# Minibinder variants against an Acidithiobacillus DUF4926 protein

Target, a DUF4926 domain-containing protein from Acidithiobacillus: MISELDTVILVKDRPHEGLVKGDVGSVVFIHEGSKAFEVEFTTLAGDPLGVLTLAEDEIRPVSARDVPHVRGITPVATKIISLACR

Starting minibinder, 71 residues: PSAMERMVEMLVEELVRRFGIDTPEFRRQARESATEHYERYAGSGILKSDEDLFRFLLRLSIVRMAQILAQ

Here is the predicted structure of the unmutated complex.
Amino acid sequence: MISELDTVILVKDRPHEGLVKGDVGSVVFIHEGSKAFEVEFTTLAGDPLGVLTLAEDEIRPVSARDVPHVRGITPVATKIISLACR
Amino acid sequence: PSAMERMVEMLVEELVRRFGIDTPEFRRQARESATEHYERYAGSGILKSDEDLFRFLLRLSIVRMAQILAQ
Repeated sequence: MISELDTVILVKDRPHEGLVKGDVGSVVFIHEGSKAFEVEFTTLAGDPLGVLTLAEDEIRPVSARDVPHVRGITPVATKIISLACR
Repeated sequence: PSAMERMVEMLVEELVRRFGIDTPEFRRQARESATEHYERYAGSGILKSDEDLFRFLLRLSIVRMAQILAQ
């Protein structure tokens, strides 16, 4: 049973959102009857990648037997960090 | 105060209560995070009521504040 604030694993690629199977997210809202879940995905630094509305069969709970892996998102060529500091 | 300002302040107070940290720095970070989340999601149409929006934003902020504190 998936609860709010649980850690969940994406079970298939979501190429339009730039996410892949195995990406780790946090459940931030459960719609009535557990029909849909709002799941936030972030980098390790906490930068948001997005919140997706996912069905129960599109995620699974993290398992005690999972071995964590990492992937990096490709850095955008410097669009001038000073502009982002505004 | 605006609807955003009211909801953000409610979020900050709840974050202070849940984390047990009431310092100016924690409040500033909580407000900044909550404001960003509100601006990103409040008009999205995903949530039907202010109560659901508050719950959604609170959980996003809990995740973010926990990440900040772990750094």

The site lies mainly on the target's strands, where hydrophobic L5, V28, F29 and V51 sit among polar S26 and acidic E38 and E40. A target loop adds another acid, E4. The binder covers this surface with its third helix, assisted by Y41 of helix 2 and by I46 and L47 of the connecting loop.

All structures and binding effects described here, however reasonable they seem, are computed rather than measured. Each design carries one mutation and is compared with the parent sequence, meaning the best sequence up to that point.

## Helix 3 across the target's strands

The first design carries F56→M in helix 3, and predicted affinity increases greatly. The phenylalanine rests against target V28, F29, E38 and V51, and methionine reaches the same residues. The contacts alone therefore do not explain the gain, although a slender, flexible chain may fit this patch more easily than a rigid ring. M56 enters the parent sequence.

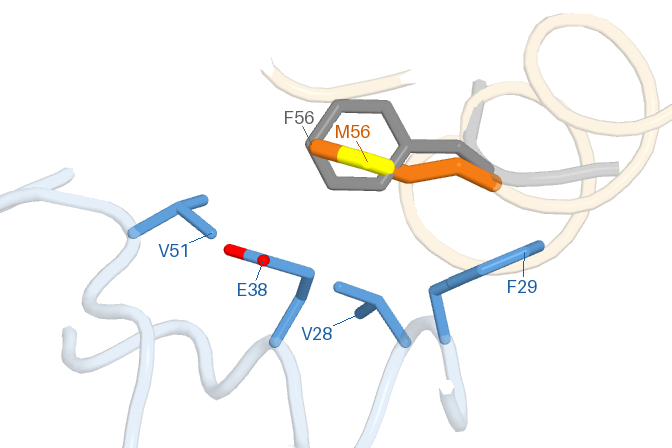
F56→M beside target V28, F29, E38 and V51, with the old side chain in gray, the new one in orange and target residues in blue. Each close-up shows one of several predicted models, with close polar atoms joined by dashes; the text counts only contacts that most of the models share.

With V63→L, further along helix 3, the binder is more likely to bind, by the model. Valine only grazes target L5, S26 and E40, whereas leucine settles against L5 and S26, probably because its extra length closes a gap. Binder R55 also gains contact with target F29. L63 is carried forward.

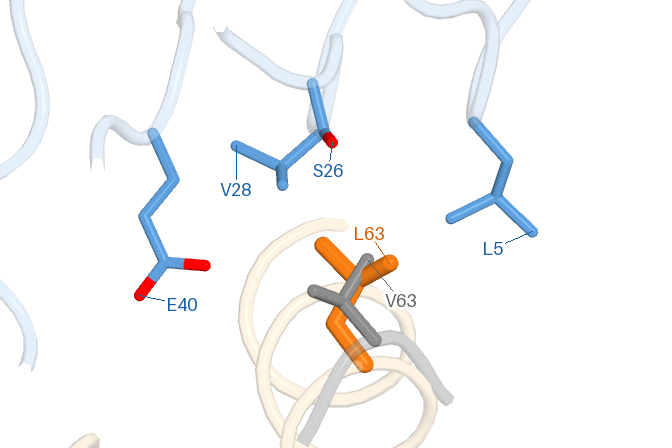
V63→L with target L5, S26, V28 and E40.

R59→I, between these two positions, leaves predicted affinity about the same. Both side chains lie against target E4, L5 and V28, which suggests that a hydrophobic residue can supply as much here as arginine does, despite the nearby acid. The parent sequence keeps R59.

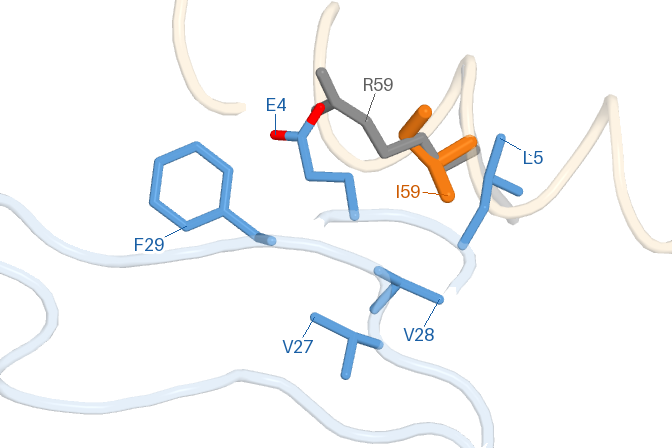
R59→I with target E4, L5, V28 and F29.

The predicted effect of L63→F is strongly negative. Phenylalanine retains leucine's contacts with target L5 and S26 and adds V28, so no lost contact accounts for the result. The ring may be too bulky or rigid for the space between helix and strands. L63 stays.

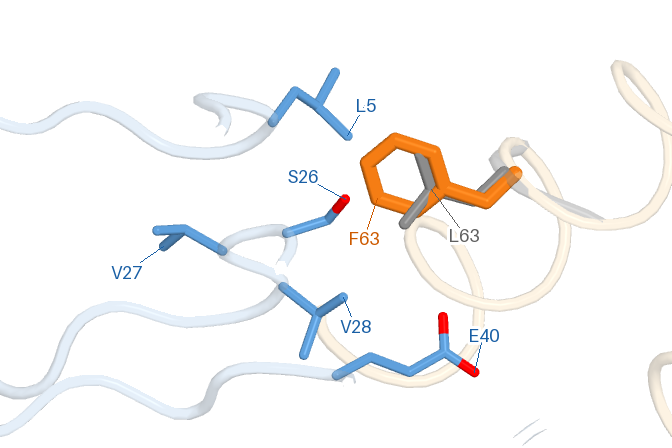
L63→F near target L5, S26, V28 and E40.

## The rim near target G46 and P48

In helix 2, R40→Y is predicted to destabilize the complex. Arginine brushes target P48, while tyrosine finds no lasting partner on the target. So faint a contact explains little, and the cause may instead lie in how the binder accommodates an aromatic ring here. The mutation is dropped.

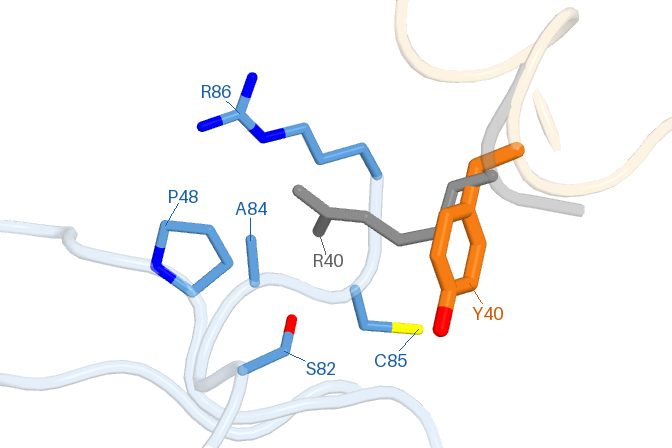
R40→Y with target P48, S82, A84, C85 and R86.

Predicted affinity decreases with R64→M in helix 3. The arginine lightly touches target G46, and methionine makes no persistent contact. Again the interface offers little explanation, though a charged residue may suit this peripheral position better than a hydrophobic one. R64 is retained.

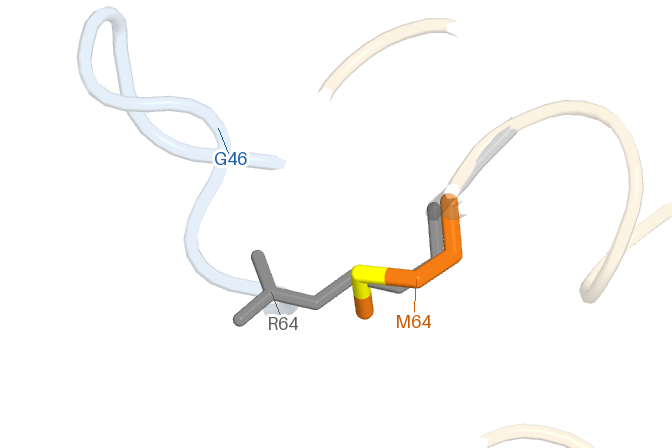
R64→M beside target G46.

The charge reversal R40→E has an essentially neutral predicted effect. Glutamate exchanges the glancing contact with target P48 for a salt bridge to target K79. Ion pairs at a rim often repay little more than the cost of displacing water and ordering side chains, which may be the case here. The parent sequence is unchanged.

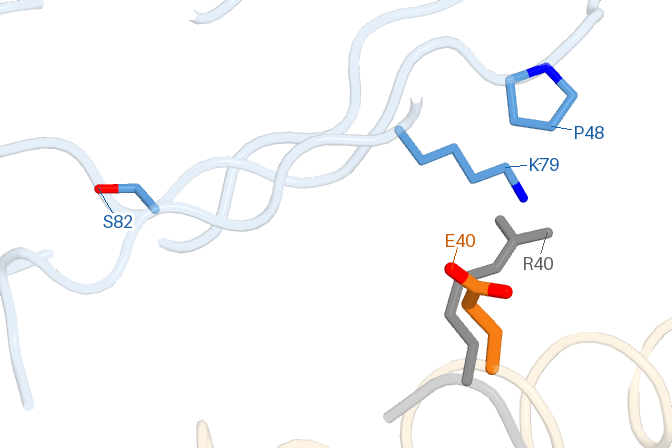
R40→E with target P48, K79 and S82.

## The center, around target V28

M56→L makes the binder much less likely to bind, by the model. In the parent sequence, methionine lies against target V28, F29 and E38. Leucine keeps V28 and F29 but trades E38 for target L83. Meanwhile, binder Y41 also picks up L83, and binder I46 loses E38. The branched side chain seems to seat the surrounding residues less favorably, and M56 remains.

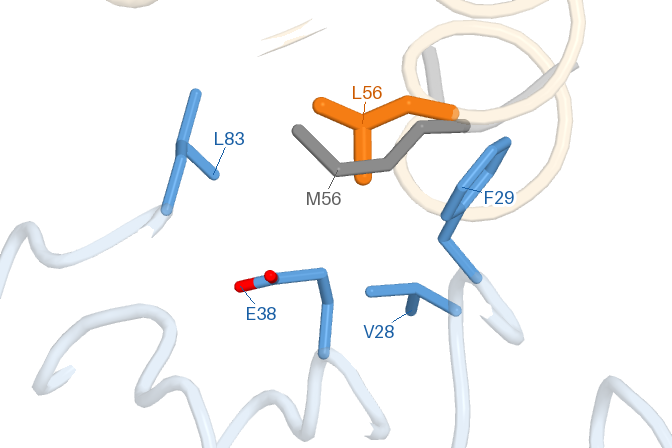
M56→L among target V28, F29, E38 and L83.

For M56→Y, predicted affinity decreases sharply. The binder can no longer be placed reliably on the target, so there are no new contacts to compare with those of methionine. A poor fit of aromatic rings against target V28, F29 and E38 would agree with the earlier phenylalanine result. Tyrosine is not adopted.

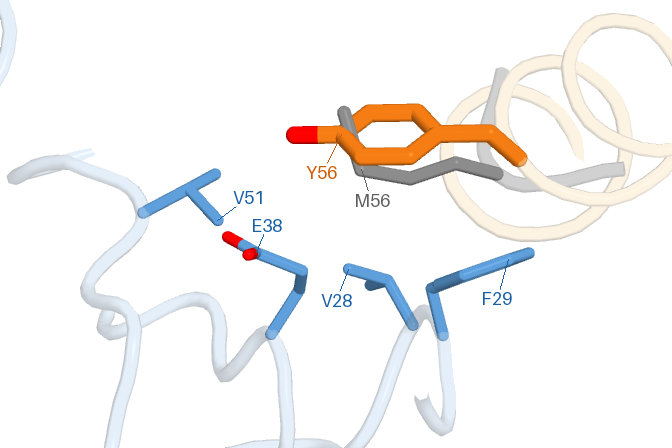
M56→Y with target V28, F29, E38 and V51.

R59→N is predicted to stabilize the complex. Where arginine simply leans on target E4, L5 and V28, asparagine preserves the L5 and V28 packing and forms hydrogen bonds to E4 and to the backbone of V28. Its short amide plausibly satisfies these polar groups with little loss of side-chain freedom. N59 joins M56 and L63 in the parent sequence.

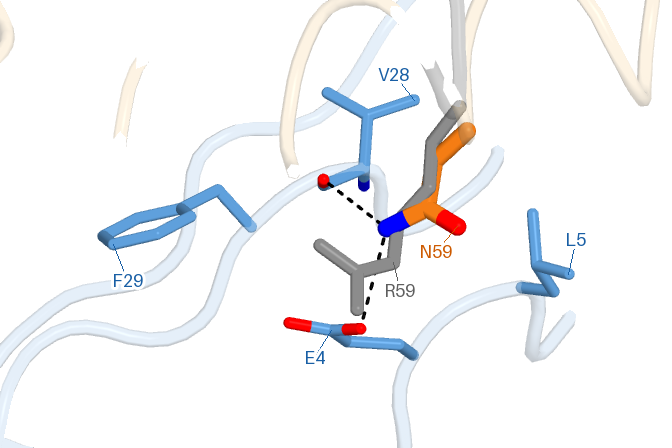
R59→N beside target E4, L5, V28 and F29.

The reversion M56→F, now in the presence of N59, has a large negative predicted effect. Methionine's fit against target V28, F29 and E38 gives way to a complex with no dependable arrangement. The preference for methionine over phenylalanine thus holds after the changes at positions 59 and 63, and M56 is kept.

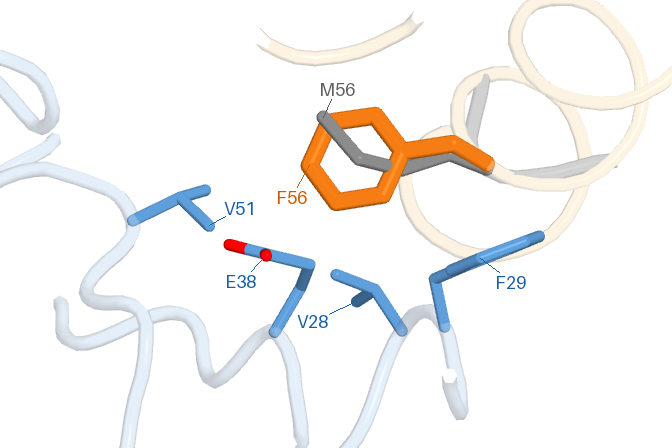
M56→F, overlaid on the parent's pose, with target V28, F29, E38 and V51.

One helical turn away, L60→V decreases predicted affinity. Leucine spans target V28 and E40, but valine reaches only V28. The shorter side chain probably leaves a gap, and its β-branching is also less suited to a helix. L60 stays in place.

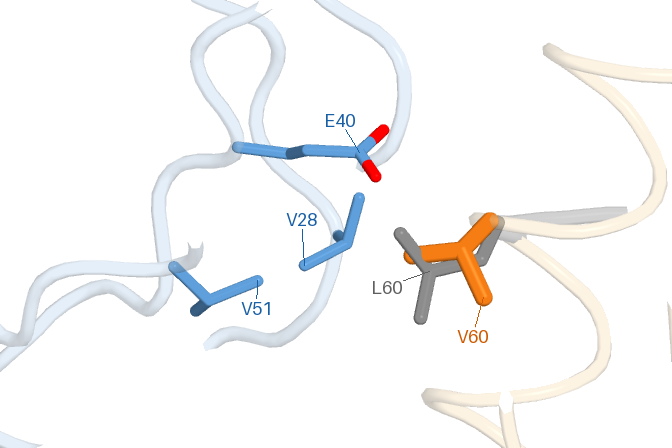
L60→V near target V28, E40 and V51.

Enlarging the same residue, L60→F, yields a design that the model finds less likely to bind. Phenylalanine keeps target V28 and E40 and extends to V51, while binder R55 gains a hydrogen bond to the backbone of target I30. These additions do not explain the decline. Together with the valine result, it suggests a space matched to leucine, which is retained.

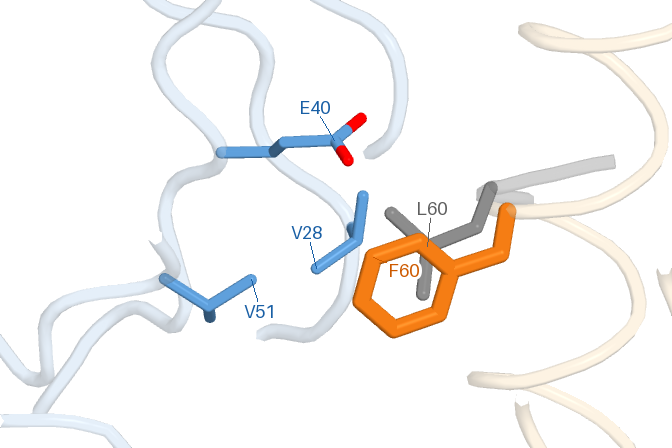
L60→F near target V28, E40 and V51.

With N59→K, predicted affinity is about level with that of the parent sequence. Lysine gives up asparagine's hydrogen bond to the target V28 backbone, but lies along E4, L5 and V28 and forms a salt bridge with E4. The ion pair may compensate, since arginine lacks it in the sequence on which asparagine improves. N59 is kept.

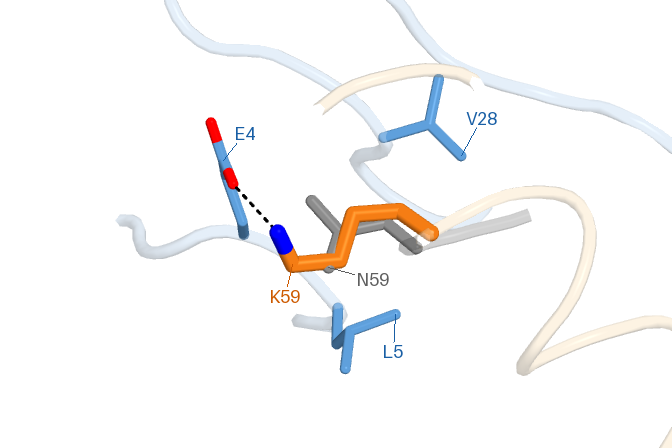
N59→K with target E4, L5 and V28.

## The binder loop and early helix 3 at target F29

D52→P, early in helix 3, is predicted to destabilize the complex severely. Aspartate sits against target F29, whereas the proline design has no trustworthy placement on the target. Proline lacks a backbone NH and restricts the chain, so it may distort the helix that carries most of the interface. D52 remains.

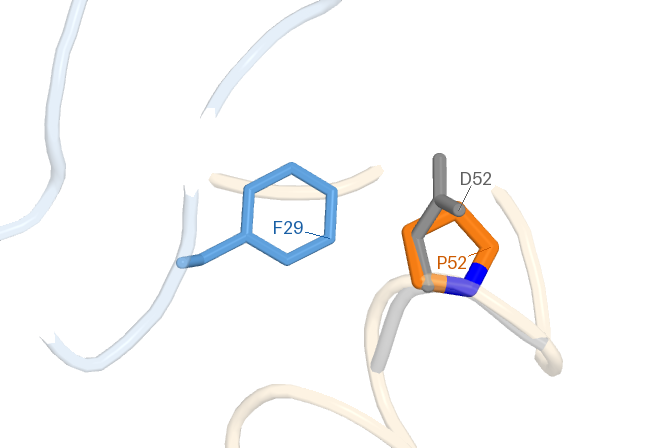
D52→P, overlaid on the parent's pose, with target F29.

For the loop mutation L47→D, the predicted effect is strongly negative. Leucine covers target F29, but aspartate holds no stable contact, and the binder shifts on the target. Binder I46 loses target E38, which instead forms a salt bridge with binder K48. A carboxylate is probably a poor substitute for a hydrophobic group beside the F29 ring, and the new ion pair does not appear to offset the loss. L47 is retained.

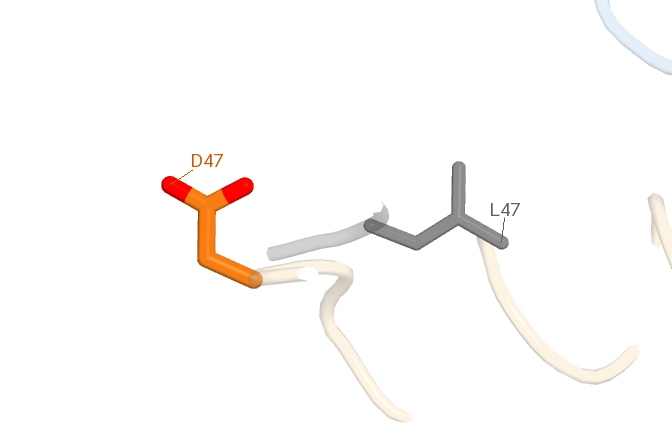
L47→D, with the parent binder overlaid on the variant's pose and no target residue near enough to be drawn.

## What the target wants from a binder

The best design overall combines F56→M, R59→N and V63→L. Its predicted affinity is far higher than that of the starting minibinder, and its interface is modelled with confidence.

Final sequence: PSAMERMVEMLVEELVRRFGIDTPEFRRQARESATEHYERYAGSGILKSDEDLFRMLLNLSILRMAQILAQ

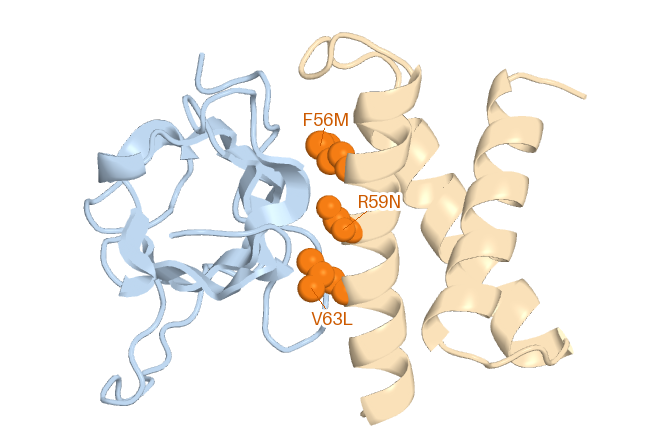
The whole final complex, with the target in pale blue, the binder in pale orange and the mutated side chains M56, N59 and L63 as orange spheres.

The predictions favor a helix that lays closely fitting, non-aromatic side chains across target L5, S26, V28 and F29. Binder position 56 strongly prefers methionine to leucine, phenylalanine or tyrosine. Positions 60 and 63 each prefer leucine to both the smaller valine and the larger phenylalanine. Position 59 does best when packing on target L5 and V28 is joined by a polar link to E4, through either asparagine or lysine.

Around target F29, the predictions favor keeping hydrophobic L47 in the binder loop and D52 in helix 3. At the rim, they accept arginine or glutamate at binder position 40 and prefer arginine to methionine at 64. They argue against aromatic rings at 56, 60 and 63, tyrosine at 40, proline at 52 and aspartate at 47, even where such a change brings additional contacts.